The starting design was a helical minibinder of 92 residues, set against a MoaD/ThiS family protein from Chloroflexota.

Target sequence: MSEITVSISYFNILASYAGTRKVEVSLPEGATLRHVVEHLDKNASQQLHQVLFQKGEFSKYIKIFLNQQLVGEGRLETPLKNGDEMMIFPAIAGG

Starting design: SEREKEMEALEQLIKVIRNQIILVEEDIAKGKASKETKKYYRKLKKALKKLERAAKKGEADKKLQAKASKLMDRMRKAILKDIKEQMKKENQ

Backbone model:
């Protein structure tokens, strides 16, 4: 019974592209941000995907807040816990 | 209750605006933000302070929330334009 649930919130134009303001994602226990990125790659609408991904990779112009804390770039192995909340935001400075 | 839901919406809006402001201030510090983005940043920061005061008083102030949401939407559109310009520079 590997089950954690995390949430992803979208705002303004990104919520329009996603078709929802919030989605809950079920992931295996021990999941990391990589699992969330893979979920988005597979499941995001075309409009959302074009913003989130560039040249087949997660866009450096997209930032993630995990429980109100900005996640550093390239930290895909950041572990997740049940009930974690993510917010996704655009930013101009990639790194 | 209905009041509790209204206050939850206000608190959520405040969190969203704070997060975007953290990011855009870094963009500004690095010289990446356009004049348009900086214009809406300044207006939004002022609106955020008013939202924070309303939240402290327990007042939902839907008119102020709508104004702040519109300002954030305009700033995000300007940011997306700035991102497109940054991407053009990287492709040269």
């Amino acid at each position: 019974m590997s089950e954690i649930t995390v949430s992803i919130s979208y705002f303004n134009i990104l919520a329009s592209y996603a078709g929802t303001r919030k989605v809950e994602v079920s992931l295996p226990e021990g999941a990391t941000l990589r699992h969330v990125v893979e979920h988005l790659d597979k499941n995001a609408s075309q409009q959302l995907h074009q913003v989130l991904f560039q040249k087949g990779e997660f866009s450096k112009y997209i930032k993630i807040f995990l429980n109100q804390q900005l996640v550093g770039e390239g930290r895909l192995e950041t572990p997740l816990k049940n009930g974690d909340e993510m917010m996704i935001f655009p930013a101009i400075a990639g790194g | 209750s209905e009041r509790e839901k209204e206050m939850e919406a206000l608190e959520q809006l405040i969190k969203v605006i704070r997060n975007q402001i953290i990011l855009v201030e870094e963009d500004i510090a690095k010289g990446k933000a356009s004049k348009e983005t900086k214009k809406y940043y300044r207006k939004l920061k002022k609106a955020l302070k008013k939202l924070e005061r309303a939240a402290k008083k327990g007042e939902a102030d839907k008119k102020l929330q709508a104004k702040a949401s519109k300002l954030m939407d305009r700033m995000r559109k300007a940011i997306l334009k700035d991102i497109k310009e940054q991407m053009k520079k990287e492709n040269q």

All structures, and all verdicts on whether binding rose, fell or held, were computed rather than measured.

The binder sat on the target through its first and third helices. Helix 1 laid Val16, Asn19, Gln20 and Leu23 across a largely hydrophobic surface built around the target's Phe11, Phe65 and Phe89. Helix 3 ran from the target's Asn12, past Pro90 and Ile92, to Lys60 and Tyr61. Each step made one or more replacements in the best design so far.

## Step 1: Q20L and L23D

Against the target, the Q20L and L23D variant was predicted to perform far worse than the starting design, and it was dropped. In helix 1, Gln20 had hydrogen-bonded to the backbone of target Pro90, while Leu23 had nestled among target Lys63, Phe65, Leu70, Phe89 and Ala91. The variant could not be placed reliably. Burying a carboxylate in that mostly greasy patch was probably costly, though neither replacement was tested alone.

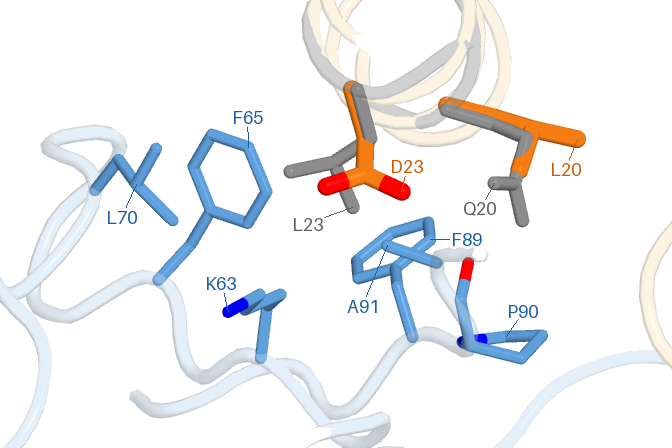
L23D and Q20L laid onto the earlier design's pose, with old side chains gray, new ones orange and target residues, including Phe65, Phe89 and Pro90, blue. These views use one predicted model apiece and draw its polar contacts as dashes; the discussion ignores those that don't recur across predictions.

## Step 2: Q12F and D73K

The Q12F and D73K variant was predicted to bind more tightly than the starting design, and both replacements were kept. In helix 1, Gln12 had only grazed target Phe11 and Met87, whereas phenylalanine settled against both. In helix 3, Lys73 met target Asn12 as the aspartate had, and nearby Arg76 exchanged its hydrogen bond to the target's Phe11 backbone for one to Asn12. An aromatic ring suited those nonpolar neighbours at position 12, but the charge reversal at 73 may also have contributed.

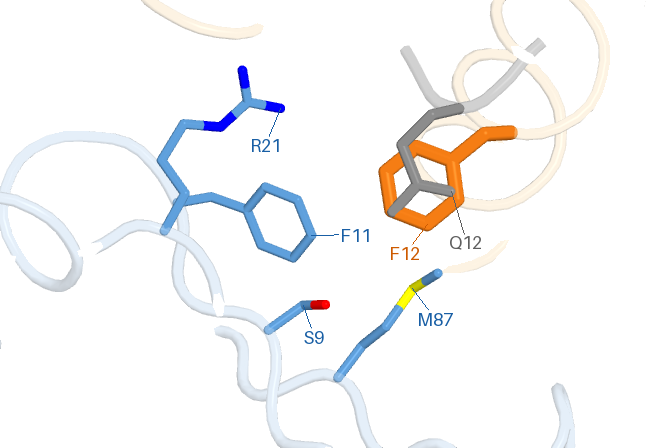
Q12F beside target Ser9, Phe11, Arg21 and Met87.

## Step 3: F12L and Q20H

The F12L and Q20H variant was expected to bind far less avidly than the best design so far, and was discarded. The smaller Leu12 lost target Phe11 and only brushed Met87. His20 stayed against target Phe89 but lacked the glutamine's hydrogen bond to Pro90. The binder's Val16 and Leu23 also gave up some packing, which suggested that the pair had loosened the seating of helix 1.

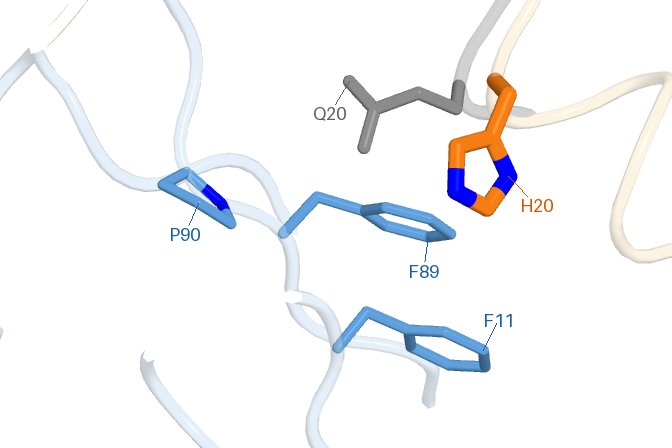
Q20H with target Phe11, Phe89 and Pro90.

## Step 4: I79L and Q86I

Carrying I79L and Q86I, the binder was impaired in predicted binding relative to the best design so far, so neither was kept. In helix 3, Leu79 preserved the contacts with target Pro90 and Ile92, while position 86 switched from target Tyr61 to Ile92. Farther away, the binder's Phe12 and Val16 both lost target Phe11. Altered branching on one helix may have shifted the fit of the other.

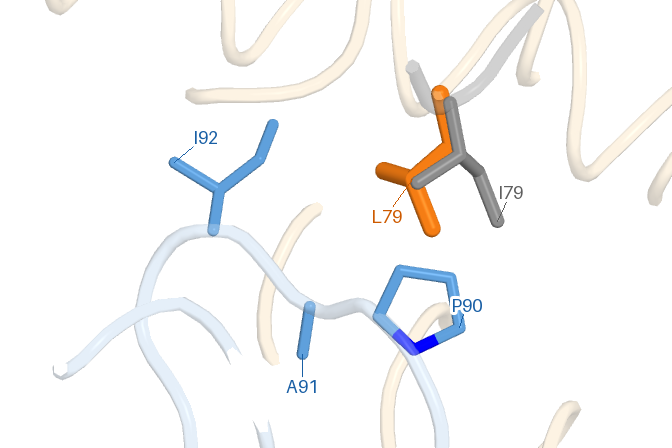
I79L against target Pro90, Ala91 and Ile92.

## Step 5: E90I

Following E90I, the modelled complex showed severely impaired binding compared with the best design so far, and the glutamate stayed. Near the end of helix 3, Glu90 had formed a salt bridge with target Lys60 and a hydrogen bond to Tyr61. An isoleucine side chain could supply neither, and no dependable bound arrangement emerged. These polar contacts appeared to anchor that end of the helix.

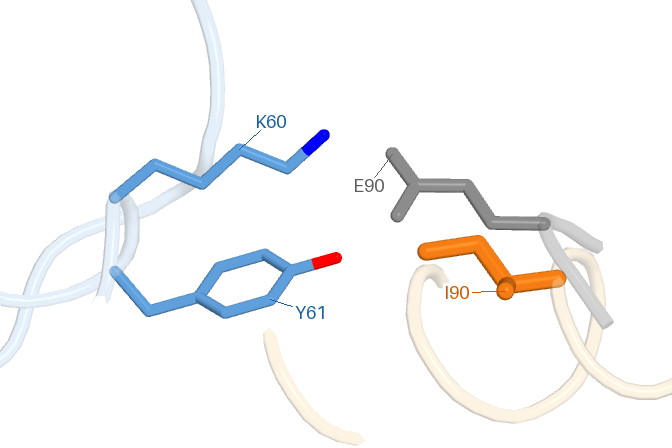
E90I near target Lys60 and Tyr61.

## Step 6: K73T

When K73T was introduced into the best design so far, predicted binding improved, and the replacement was carried forward. Lys73 in helix 3 had rested on target Asn12, which the shorter threonine hardly reached. The binder's Gln20 also lost its hydrogen bond to target Pro90, so the contacts did not explain the gain.

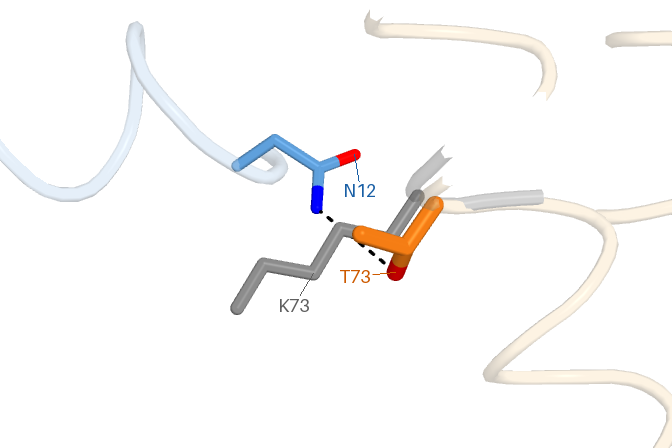
K73T beside target Asn12.

## Step 7: R76Q

The R76Q variant was computed to perform better against the target than the best design so far, and it took that place. Arg76 in helix 3 had lain against target Phe11, Asn12 and Phe89, hydrogen-bonding to Asn12. Glutamine instead bonded to the backbone of target Ile13 and touched Ile13 and Pro90.

The binder's Ser69 now hydrogen-bonded to target Asn12, and Gln20 regained its bond to Pro90, although other contacts were lost, including the bond from binder Asn19 to target Gln68. The shorter, neutral amide plausibly let helix 3 meet the polar groups around Asn12 more comfortably.

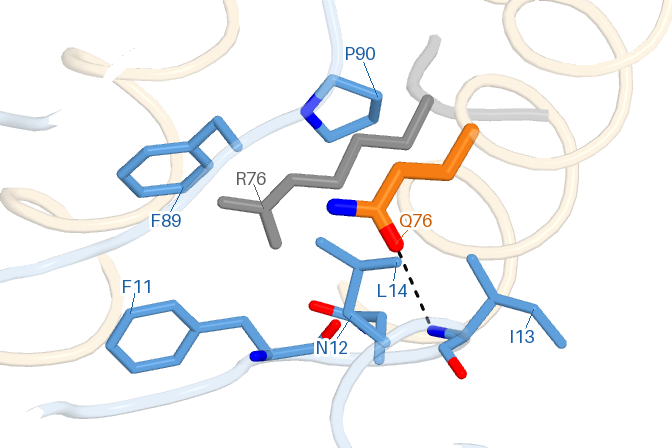
R76Q among target Phe11, Asn12, Ile13, Phe89 and Pro90.

## Step 8: K57R

The K57R variant was predicted to bind about as tightly as the best design so far, and was not adopted. Position 57 lay in helix 2, where neither side chain made lasting contact with the target. Keeping the positive charge at a site away from the interface presumably disturbed little.

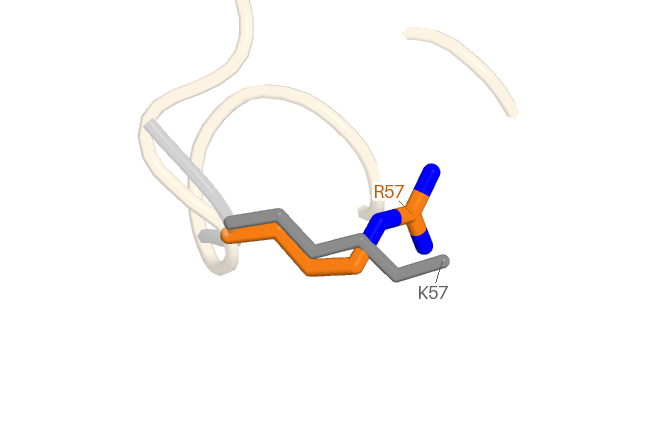
K57R, with no target residue close enough to be drawn.

## Step 9: K32R

The K32R variant was expected to bind about as well as the best design so far, so lysine remained. From a binder loop, both residues leaned on target Ile92 and Ala93. Neither formed a salt bridge, so the guanidinium group apparently had little to add. The binder's Ile79 and Ile83 slipped off Ile92 without evident cost.

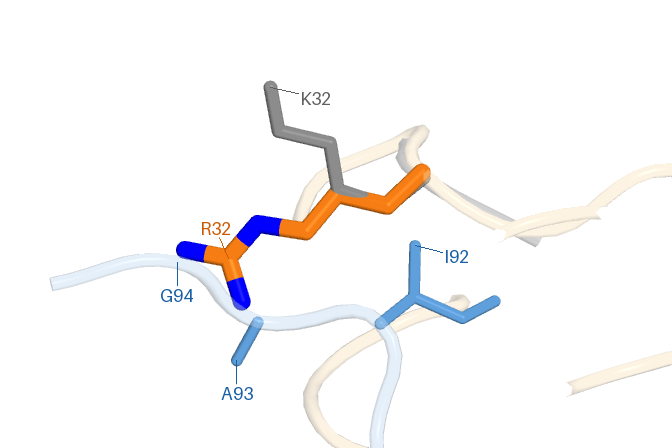
K32R beside target Ile92, Ala93 and Gly94.

## Step 10: N19M

With N19M, the binder was essentially unchanged in computed binding relative to the best design so far, and the replacement was set aside. Asn19 in helix 1 had touched target Phe65 and Phe89, and methionine reached Gln68 and Met87 as well. A flexible nonpolar chain seemed to fit this surface, yet wider contact brought no clear advantage.

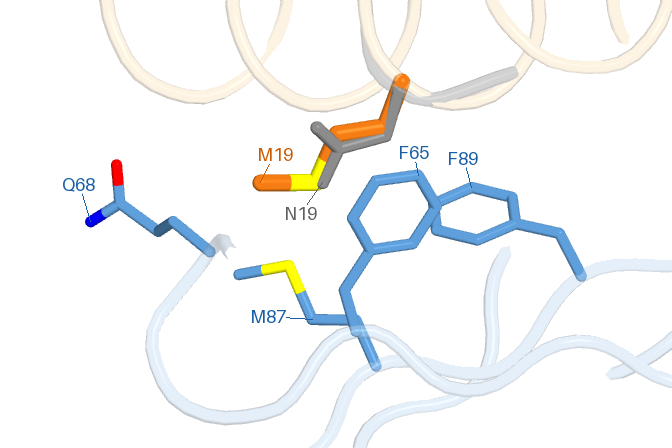
N19M with target Phe65, Gln68, Met87 and Phe89.

## Step 11: Q86G

After Q86G, the complex showed much the same predicted binding as the best design so far, which kept its glutamine. Gln86 in helix 3 had rested against target Tyr61, and glycine left only a trace of that contact. The side chain seemed dispensable, perhaps because the binder's Ile83, Met87 and Glu90 also engaged the tyrosine.

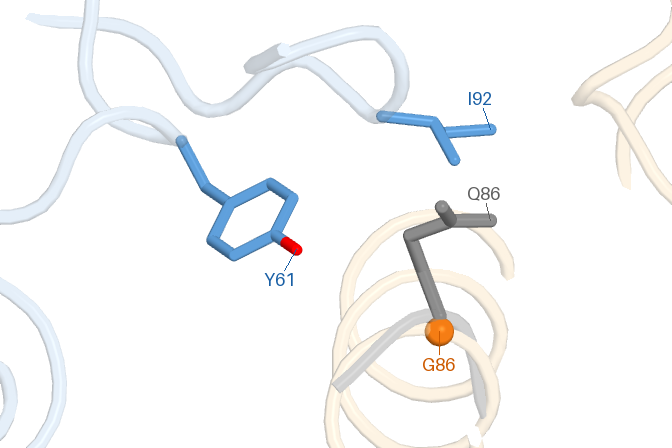
Q86G near target Tyr61 and Ile92.

## Step 12: K15L

Introducing K15L into the best design so far left modelled binding essentially unchanged, and it was not retained. At this helix 1 position, leucine met target Gln68 just as lysine had. The contact probably depended on a stretch of hydrocarbon, which both offered, more than on charge.

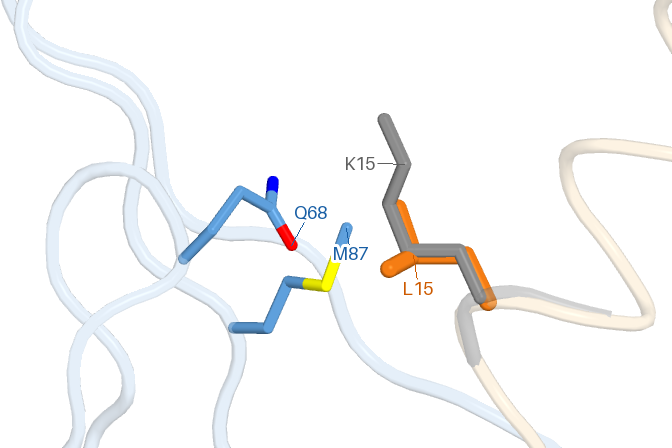
K15L beside target Gln68 and Met87.

## Step 13: L23Y and E90L

Against the target, the L23Y and E90L variant was predicted to fare far worse than the best design so far, and was rejected. No trustworthy placement was found. Tyrosine may have been too bulky for the site that binder Leu23 filled beside target Phe65 and Phe89. However, Leu90 could not form the polar links to target Lys60 and Tyr61, and E90I alone had caused a similarly large loss, so the tyrosine's effect remained unresolved.

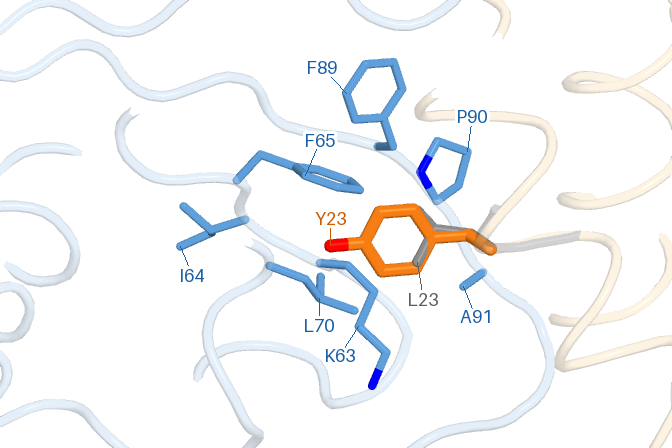
L23Y laid onto the earlier design's pose, among target Lys63, Phe65, Leu70, Phe89 and Ala91.

## Step 14: K32V

The K32V variant was computed to hold the target about as tightly as the best design so far, and was not taken forward. Valine maintained the loop's contacts with target Ile92 and Ala93 despite being short and uncharged. This suggested that neither the length nor the charge of lysine was needed there.

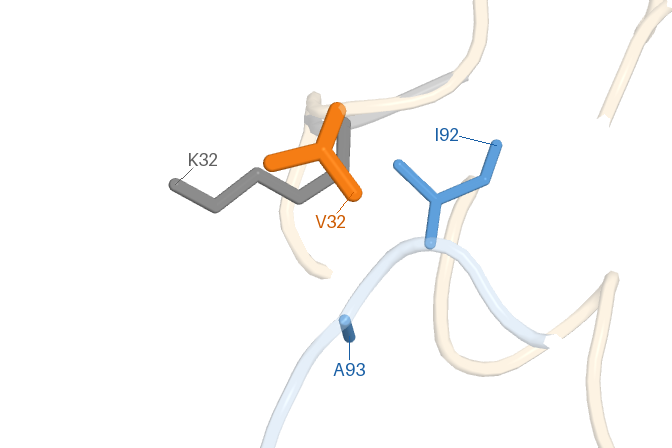
K32V against target Ile92 and Ala93.

## Step 15: L23A

The L23A variant was expected to bind less avidly than the best design so far, and leucine was retained. Alanine still touched target Lys63 but could not reach Phe65, Leu70, Phe89 or Ala91. New contacts along helix 1, including binder Ile22 against target Phe65, did not make up the difference. As a lone replacement, this gave the clearest evidence that filling the hydrophobic patch mattered.

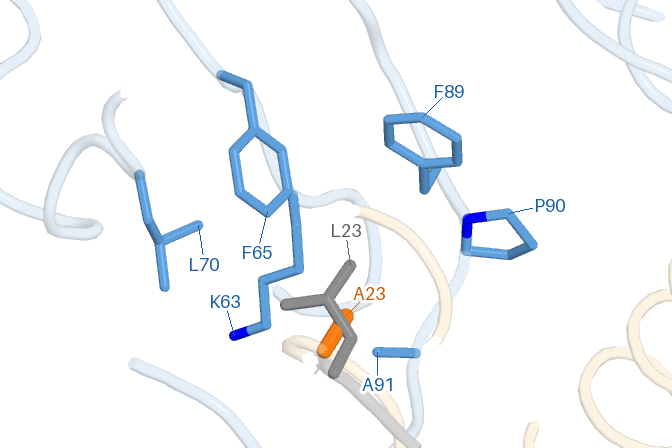
L23A facing target Lys63, Phe65, Leu70, Phe89 and Ala91.

## Step 16: K32F

Carrying K32F, the binder was level with the best design so far in predicted binding, and lysine again stayed. The ring lay on the same target residues, Ile92 and Ala93, while the binder's Gln86 gained contact with Ile92 and its Ile79 and Asp82 lost it. With basic, branched and aromatic residues all behaving alike, this loop position appeared permissive.

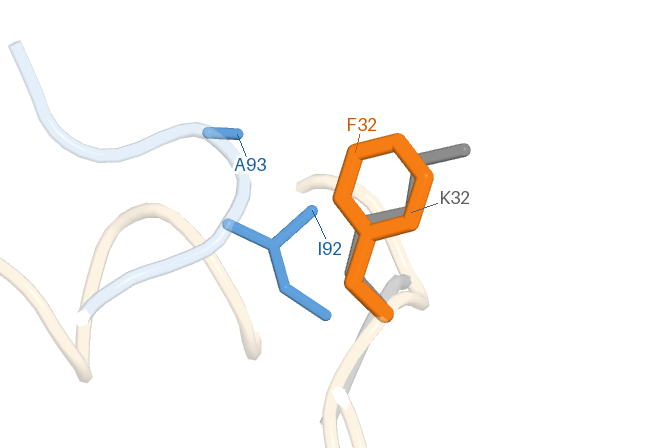
K32F beside target Ile92 and Ala93.

## Step 17: V16A and S69K

Following V16A and S69K, the modelled complex bound about as well as the best design so far, and neither was kept. In helix 1, Ala16 held on to target Phe11 and Phe89 but lost Met87. In helix 3, Lys69 gave up the serine's side-chain hydrogen bond to target Asn12 while preserving the one from its backbone. These losses may have been minor, or offset by gains such as the restored bond from binder Asn19 to target Gln68.

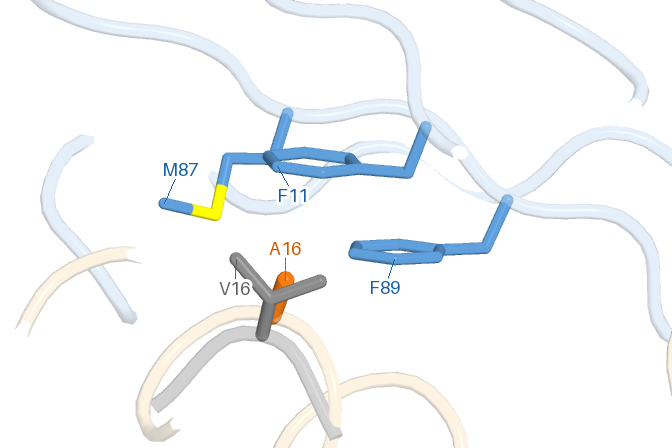
V16A with target Phe11, Met87 and Phe89.

## Step 18: N19W and T73Q

When N19W and T73Q were introduced into the best design so far, predicted binding was greatly weakened, and both were dropped. Trp19 added target Gln68 to the existing contacts with Phe65 and Phe89. Gln73 touched target Asn12 and Ile13 but lacked the hydrogen bond to Asn12 that Thr73 had by then acquired. The binder's Ser69 also lost its side-chain bond to Asn12, and Leu23 parted from target Leu70. Either larger residue could have crowded its neighbours out of position.

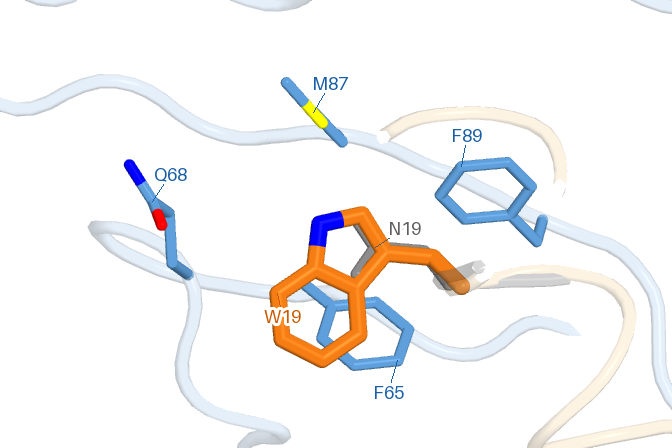
N19W among target Phe65, Gln68, Met87 and Phe89.

## What the target wanted

The best design overall came from step 7. It differed from the start by Q12F, D73T and R76Q, and was predicted to bind far better, with a confidently modelled interface.

Final design: SEREKEMEALEFLIKVIRNQIILVEEDIAKGKASKETKKYYRKLKKALKKLERAAKKGEADKKLQAKASKLMTRMQKAILKDIKEQMKKENQ

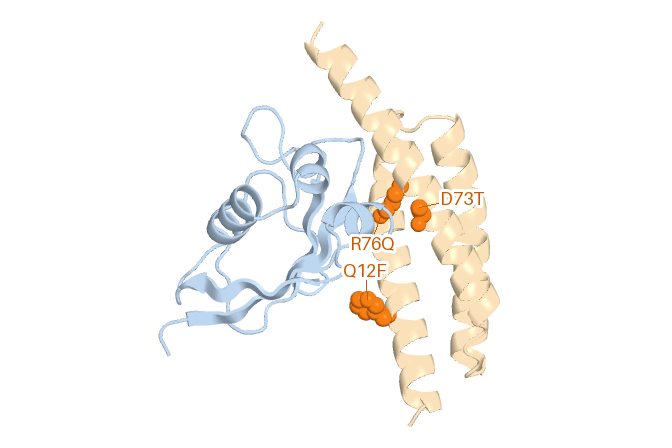
The whole final complex, with the target pale blue, the binder pale orange and the side chains that differ from the start as orange spheres.

On helix 1, the predictions favored well-fitted hydrophobic residues: leucine at 23 for the patch around target Phe65, Leu70 and Phe89, and probably phenylalanine at 12 for target Phe11 and Met87. Binder Gln20 and Asp27 added hydrogen bonds to the target backbone from Pro90 to Ala93. Positions 12 and 20 were changed only in pairs, however, and 27 was never varied.

On helix 3, the predictions favored glutamate at 90 facing target Lys60 and Tyr61. Near target Asn12 and Ile13, they preferred neutral polar residues to long basic ones, with threonine at 73 and glutamine at 76. Between these sites, binder Ile79 and Ile83 covered the nonpolar stretch from target Pro90 to Ile92.

Binder positions 15, 32 and 57 tolerated the replacements tried, as did 19 with methionine and 86 with glycine. The clearest things to avoid were shrinking Leu23 and making Glu90 hydrophobic. Aspartate or tyrosine at 23, leucine or histidine at 20, leucine at 12, tryptophan at 19 with glutamine at 73, and leucine at 79 with isoleucine at 86 also deserved caution, though their predicted losses came only from paired replacements.